User: The target is a sensor histidine kinase from Dactylosporangium, possibly just one domain: MSALKTLARRSPAPVTVSPGPKRRLPDCVEVAAYYVVSEALTNAAKYAQASAVDVNVDITVDRATGREVLVVSVRDDGVGGADPALGSGLVGLTDRVEALGGHLRLSSPAGRGTSLFATLPTDVDCQRLHAASQRSDA

The starting binder is a nanobody, numbered sequentially along its chain: QVQLVESGGGLVQPGGRLRLSCAASGFTSIILEEQWYRQSPGTERELVAAILTHFGTTDYGDSVKGRFTISRDNAKTTVYLEMNSLKPEDTATYYCSAFTIRPDYWGRGTQVTVSS

Modelled complex:
């Protein structure tokens, strides 16, 4: 979590970061969360004209499945209207998040700020899942 | 079946208060954010309030800040909108929505009318 606070300090807009998970997660999950936050902060700085950004990261349980997931939310108070099709960084990030069994979702209505959400399973075997992803390019 | 069911709308005098409820059921994926929108005839839907489902962080439209409060009952998957100091300009159909991975879900709406 200290890496996220370092990212927040480098942002030109004020960034609030939640305390974060109280335990370590598999390295690939932590790296993916870092990249999600990094990309969201970059987009807020470049495109949103935002005056504030909120970063929330914590573990929760999906009650429907009983599985633990890491939930990442980055919200700015900028102009909105972001088009995911124009952001090539988001396409690549989505692929990486989904390779871990996670999901990425953008909400950016015009006149409302932009929210980037990610969910990442906390029980990823980074070695095994990496190999399976390379085989199942269908 | 996934459902969002709004309740609590009605007719109220200016300066009055109402509490809207949105009960969520049947969801199989994680709800990321829950929202109240409103729409008057001839206008676009307007965000009224939002709450991050897991974090409790809230956001409000400028016209309702300080008068409306969104909250969530963690045990019941129910979201509330407490509306105080109601004005005729608050007259609209209020919609509950849930932002998930895919798709977004919407309730059918509940009417709020503020009139003397």

What is the site like?

Model: It is a surface of beta strands and adjoining loops, mixing hydrophobic, polar and charged side chains. The starting nanobody has no reliable placement on it. All structures here are computed, and every change in binding reflects how a prediction model rates the interface, not a measurement.

User: What do the binder substitutions Leu32Phe and Gln35Gly in CDR1 do together with Phe55Leu in CDR2?

Model: None of the old residues has a dependable contact. The mutant underperforms the start in silico and remains unplaced, so contacts cannot say why.

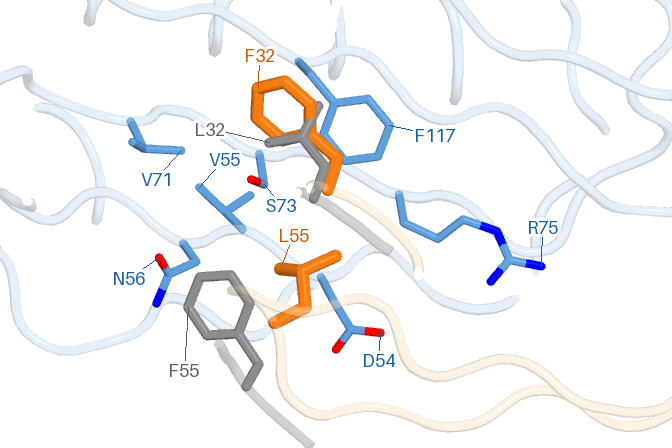
Phe55Leu and Leu32Phe near target Asn56, Arg75 and Phe117, with old side chains gray, new ones orange and target residues blue. Only one of the repeated predictions is pictured each time, with dashes for its possible hydrogen bonds; the text follows the consensus of the predictions, so the two can differ.

User: What about Glu33Lys in CDR1, with Phe99Asn and Pro103Val in CDR3?

Model: These also lack known partners. The mutant is less likely to bind, by the model, and reversing the charge at 33 in this company yields no settled pose.

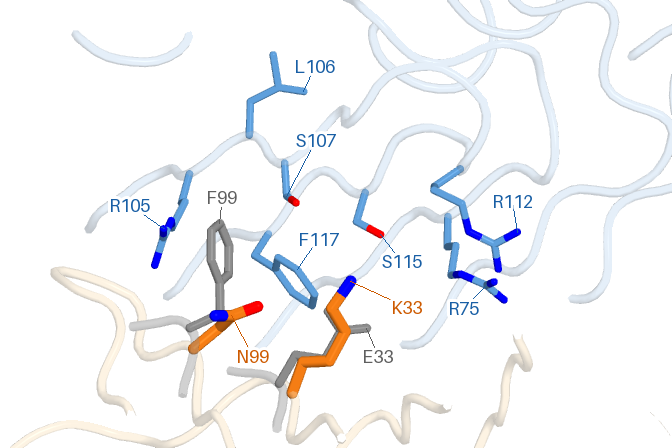
Glu33Lys and Phe99Asn with target Arg75, Arg105 and Phe117.

User: And Thr28Lys, Glu33Tyr and Arg102Trp?

Model: From the same unplaced start, this is predicted to diminish binding. Two added aromatic rings bring no trustworthy interface.

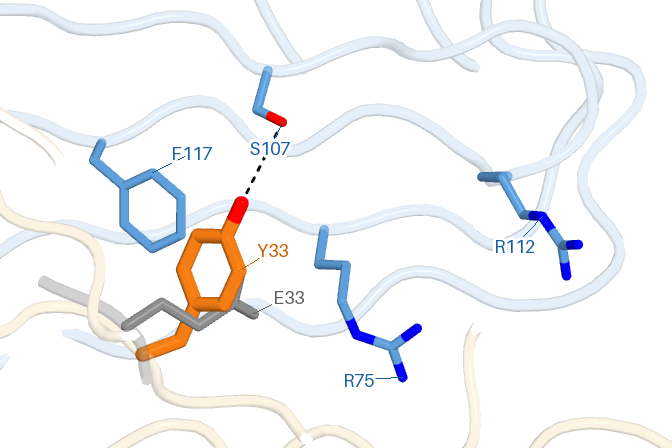
Glu33Tyr with target Arg75, Ser107, Arg112 and Phe117.

User: How do Ile30Asp, Glu33Lys and Asp59Val fare?

Model: There are no established contacts to lose. The charge rearrangement is predicted to destabilize the complex, and the binder's position stays uncertain.

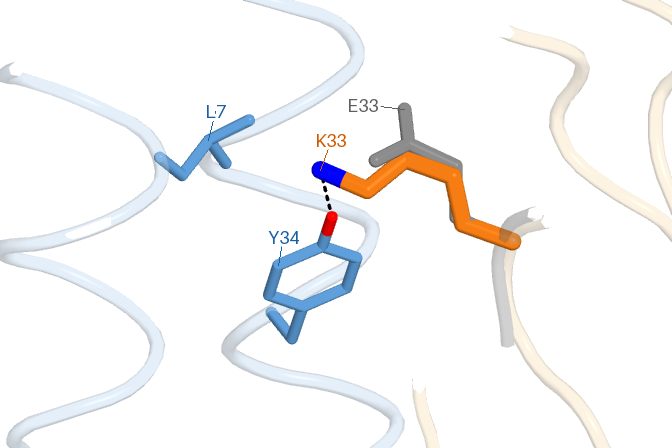
Glu33Lys with target Leu7 and Tyr34, the old binder overlaid on the new pose.

User: What happens with Ile30Thr, Leu32Gly and Thr58Asp?

Model: The old side chains have no defined partners. This mutant, stripped of two CDR1 hydrophobes, underperforms in silico without a credible pose. The start remains the running best.

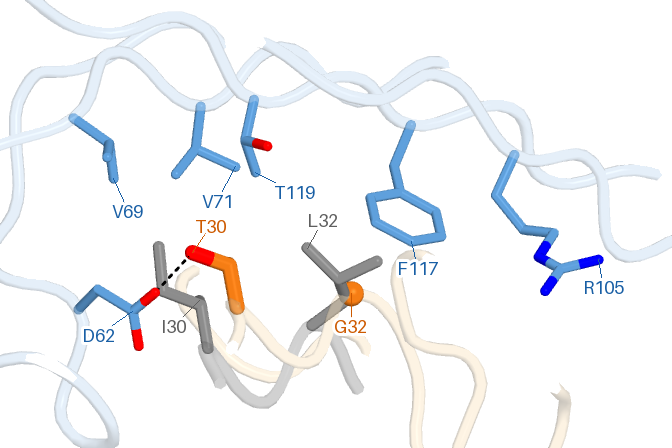
Ile30Thr and Leu32Gly with target Asp62, Val71 and Phe117.

User: What about Glu33Ile, with Leu52Asn and His54Arg in CDR2?

Model: Again, none begins with a dependable contact. The mutant is far more likely to bind, by the model, and becomes the running best. It adopts a defined pose: Ile33 rests against target Phe117, Asn52 hydrogen-bonds to target Ser115, and Arg54 forms a salt bridge with target Asp58 while lying against Ser73 and Phe117. Replacing a charge with a hydrophobe beside that aromatic ring plausibly helps, as may the polar pairings, but the credit is shared.

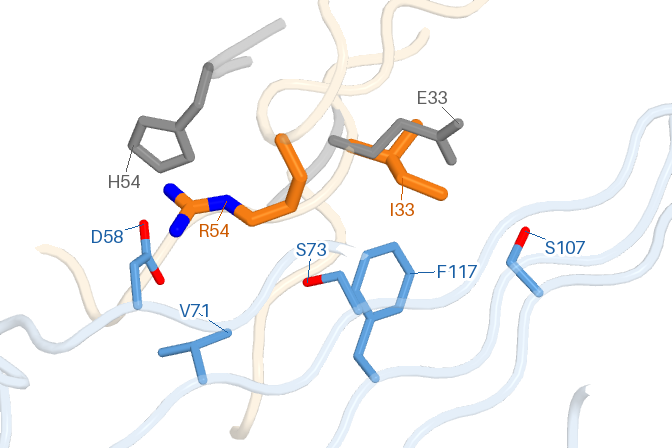
His54Arg and Glu33Ile with target Asp58, Ser73 and Phe117, the old binder overlaid on the new pose.

User: From there, what do Thr28Asp, Thr57Tyr and Asp104Tyr do?

Model: Thr28 grazes target Arg63 and Ala64, Thr57 leans on target Arg75, and Asp104 pairs with target Arg105. The substitutions are predicted to destabilize the complex severely. The pose becomes unreliable, perhaps partly because tyrosine cannot replace the Asp104 salt bridge.

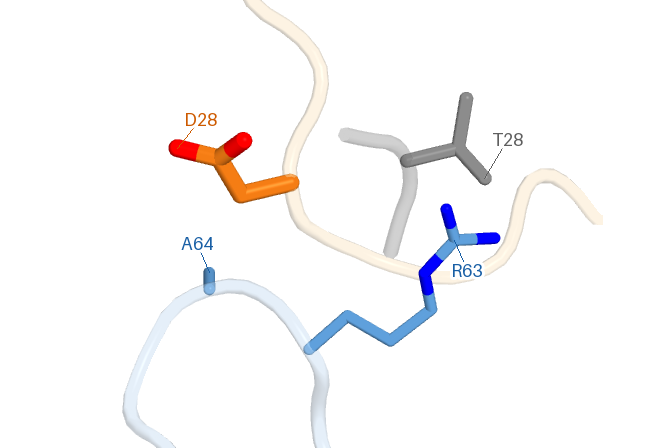
Thr28Asp with target Arg63 and Ala64.

User: And Asn52Arg with Phe55Tyr?

Model: Asn52 bonds to target Ser115, and Phe55 covers target Asp54, Val55, Asn56, Ser73 and Arg75. The pair underperforms the running best in silico. Arg52 keeps the hydrogen bond but presses its positive charge close to target Arg75, while Tyr55 retains only target Asn56. Binder Arg54 trades its packing on Ser73 and Phe117 for target Thr60, and binder Asp62 gains a salt bridge with target Arg112. Repulsion and lost packing probably outweigh those additions.

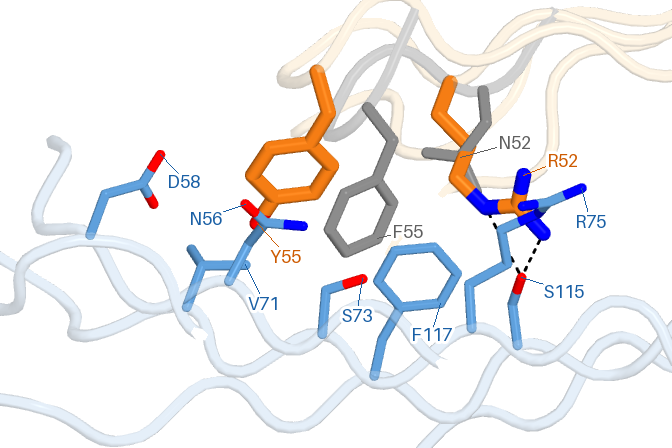
Phe55Tyr and Asn52Arg with target Asn56, Arg75 and Ser115.

User: What of Leu32Ala, Ile33Leu and Asp59Asn?

Model: Leu32 and Ile33 both touch target Phe117, and Asp59 lies against target Arg112 in a salt bridge. Binding is predicted to diminish sharply, and no dependable pose survives. Though modest-looking, these substitutions thin the hydrophobic cover on Phe117 and remove a complementary charge, either of which could matter.

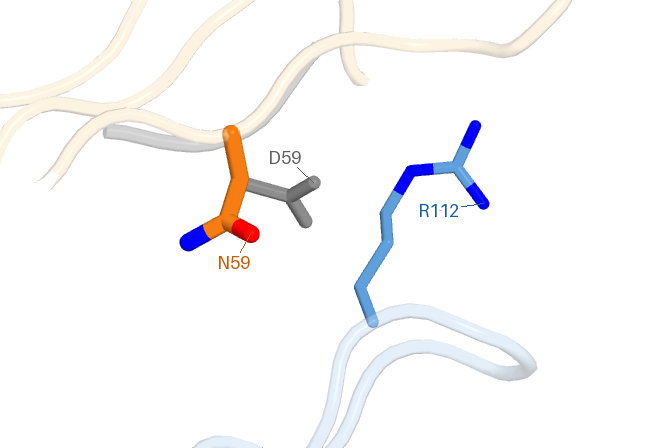
Asp59Asn with target Arg112, the mutant overlaid on the earlier pose.

User: How about Ile30Pro, Ile33Met and Arg54Ala?

Model: Ile30 meets target Thr60 and Asp62, Ile33 meets Phe117, and Arg54 contacts the target's Asp58, Ser73 and Phe117. By the model, this mutant is much less likely to bind, with no clear placement. Alanine supplies neither arginine's charge nor its reach, and proline may distort CDR1.

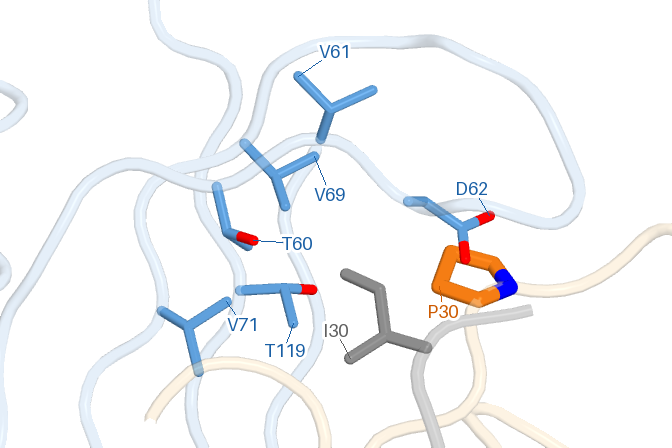
Ile30Pro with target Thr60, Asp62 and Val71.

User: What follows from Phe55His, Thr57Glu and Asp104Tyr?

Model: Phe55 spans the target patch from Asp54 to Asn56 plus Ser73 and Arg75, Thr57 touches Arg75, and Asp104 pairs with target Arg105. The mutant underperforms badly in silico and loses its defined pose. Glutamate might seem suited to Arg75, but any benefit is probably swamped by the smaller, more polar ring at 55 or the missing salt bridge.

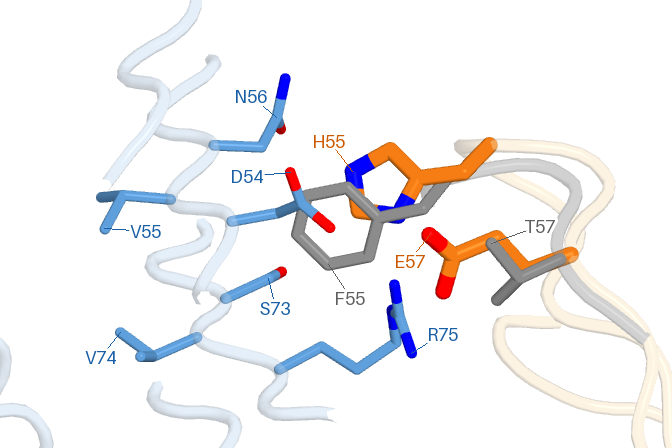
Phe55His and Thr57Glu with target Asp54, Asn56 and Arg75, the mutant overlaid on the earlier pose.

User: And Arg54Ile, Phe99Ile and Arg102Asn?

Model: Arg54 pairs with target Asp58, Phe99 sits against target Arg105, Ser107 and Phe117, and Arg102 rests on target His103. These are predicted to destabilize the complex greatly, leaving the placement uncertain. Like alanine, isoleucine at 54 cannot form the salt bridge, though losing the ring at 99 may matter as much.

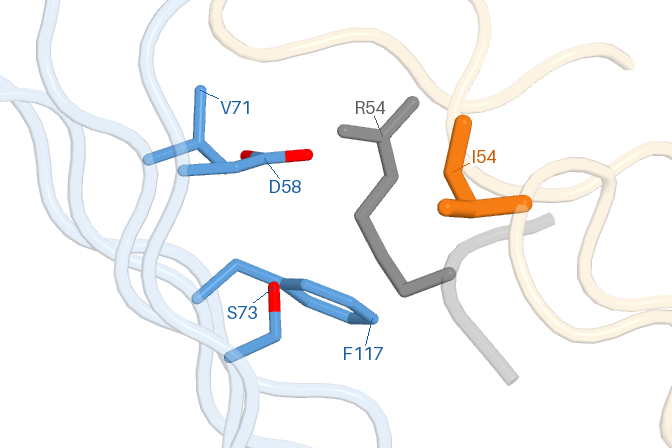
Arg54Ile with target Asp58, Ser73 and Phe117, the mutant overlaid on the earlier pose.

User: What do Leu32Pro and Phe55Gln do?

Model: Leu32 touches target Phe117, and Phe55 covers the patch around target Asn56. The mutant is far less likely to bind, by the model. It docks differently, with Pro32 against target Tyr34 and Tyr35 and Gln55 lacking a consistent partner. The two hydrophobic side chains probably help hold the earlier arrangement.

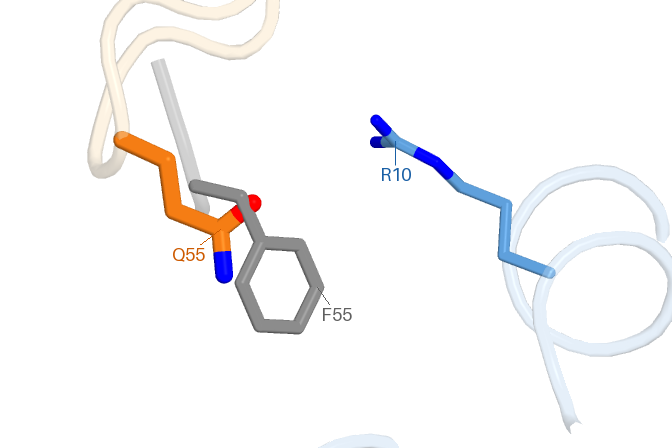
Phe55Gln with target Arg10, the old binder overlaid on the new pose.

User: What about Ser29Asp and Pro103Glu?

Model: Ser29 only brushes target Asp62 and Ala64, and Pro103 has no lasting contact. The pair is predicted to boost binding and is carried forward. Glu103 just reaches target Arg105, while Asp29 sits near the like-charged target Asp62. Binder Asn52 gains packing on Phe117, but Thr57, Asp59 and Ile101 lose theirs on target Arg75, Arg112 and His103, respectively. An acid near Arg105 may help, but the contacts explain the gain poorly.

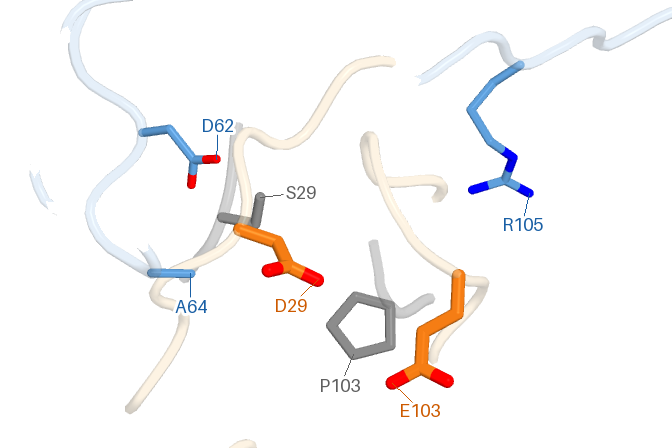
Ser29Asp and Pro103Glu with target Asp62, Ala64 and Arg105.

User: And Thr53Leu, Gly56Asn and Thr100Gly?

Model: Binder Thr53 and Gly56 make no persistent contact, and Thr100 hydrogen-bonds to target Arg105 through its backbone. This mutant outperforms the running best in silico and replaces it. Gly100 keeps that bond, and the other two new residues still lack partners. Elsewhere, Arg54 reaches target Val71, Phe55 adds target Val74, and Ile101 regains target His103. Asp29 no longer crowds target Asp62, although Thr28 loses a backbone bond to target Arg63 and Ile30 leaves target Thr60. The benefit seems indirect, perhaps from loops settling differently.

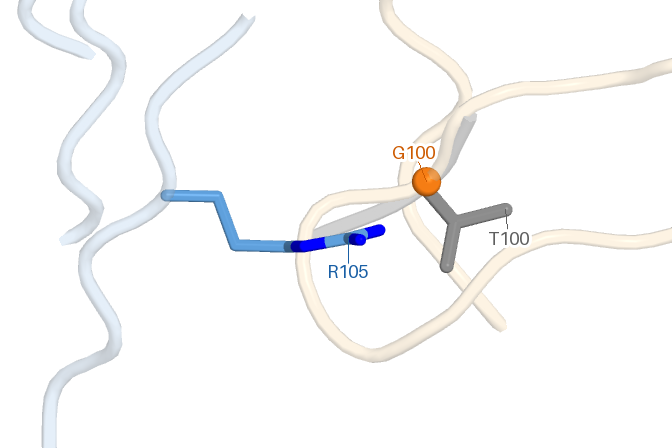
Thr100Gly with target Arg105.

User: What happens with Ile30Ser, Asn52Arg and Phe55Leu?

Model: Ile30 rests on target Asp62, Asn52 bonds to target Ser115, and Phe55 covers its broad patch. A steep drop in binding is predicted. The pose shifts, and Ser30 bonds to the target backbone at Val61 and Arg63. Arg52 pairs with target Asp54 and bonds to Ser73 but again lies near Arg75. Leu55 merely skims the surface, and binder Thr28 and Leu47 lose their packing on the target's loops. New polar contacts apparently cannot offset the repulsion and lost packing.

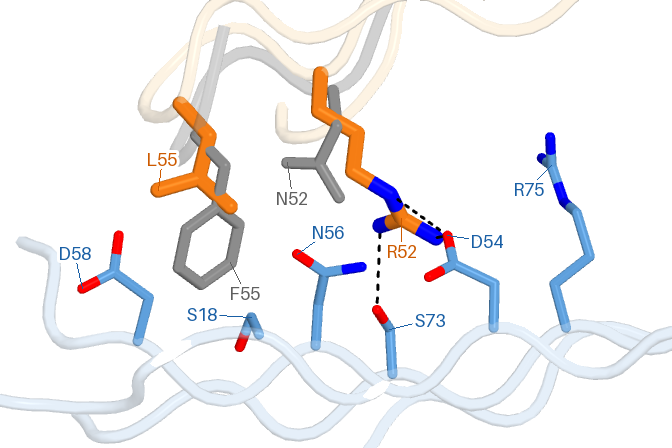
Phe55Leu and Asn52Arg with target Asp54, Asn56 and Arg75, the old binder overlaid on the new pose.

User: Which design is best overall?

Model: It carries Ser29Asp, Glu33Ile, Leu52Asn, Thr53Leu, His54Arg, Gly56Asn, Thr100Gly and Pro103Glu. It has a confidently modelled interface and far outperforms the start in silico: QVQLVESGGGLVQPGGRLRLSCAASGFTDIILIEQWYRQSPGTERELVAAINLRFNTTDYGDSVKGRFTISRDNAKTTVYLEMNSLKPEDTATYYCSAFGIREDYWGRGTQVTVSS

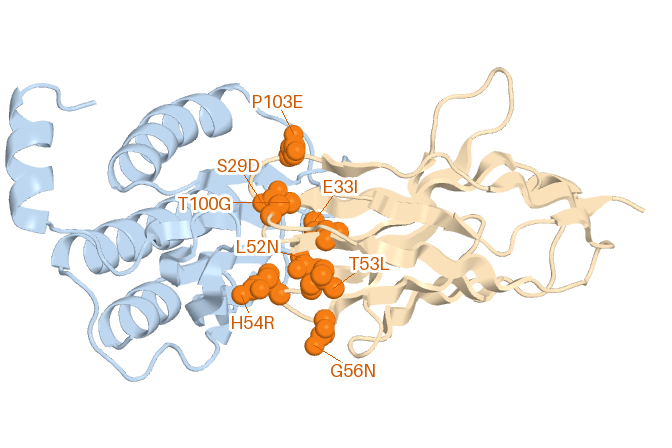
The whole final complex, with the target pale blue, the binder pale orange and side chains that differ from the start as orange spheres.

User: So what does this target want from a binder?

Model: The predictions favor hydrophobic cover for target Phe117, supplied by binder Leu32, Ile33, Phe99 and Ile101, and phenylalanine at 55 across the neighboring strands. Around that core they favor matched charges: binder Arg54 with target Asp58, Asp59 with Arg112, Arg102 with Asp62, and Asp104 with Arg105. A neutral Asn52 suits target Ser115, while backbone bonds from binder 100 and 103 hold target Arg105, and those from 28 and 60 reach the target's loops.

They disfavor arginine at 52 near target Arg75, replacing Phe55, shrinking Leu32, and removing the charges at 54, 59 or 104. Because the substitutions always come in groups, each preference is an inference rather than an isolated effect.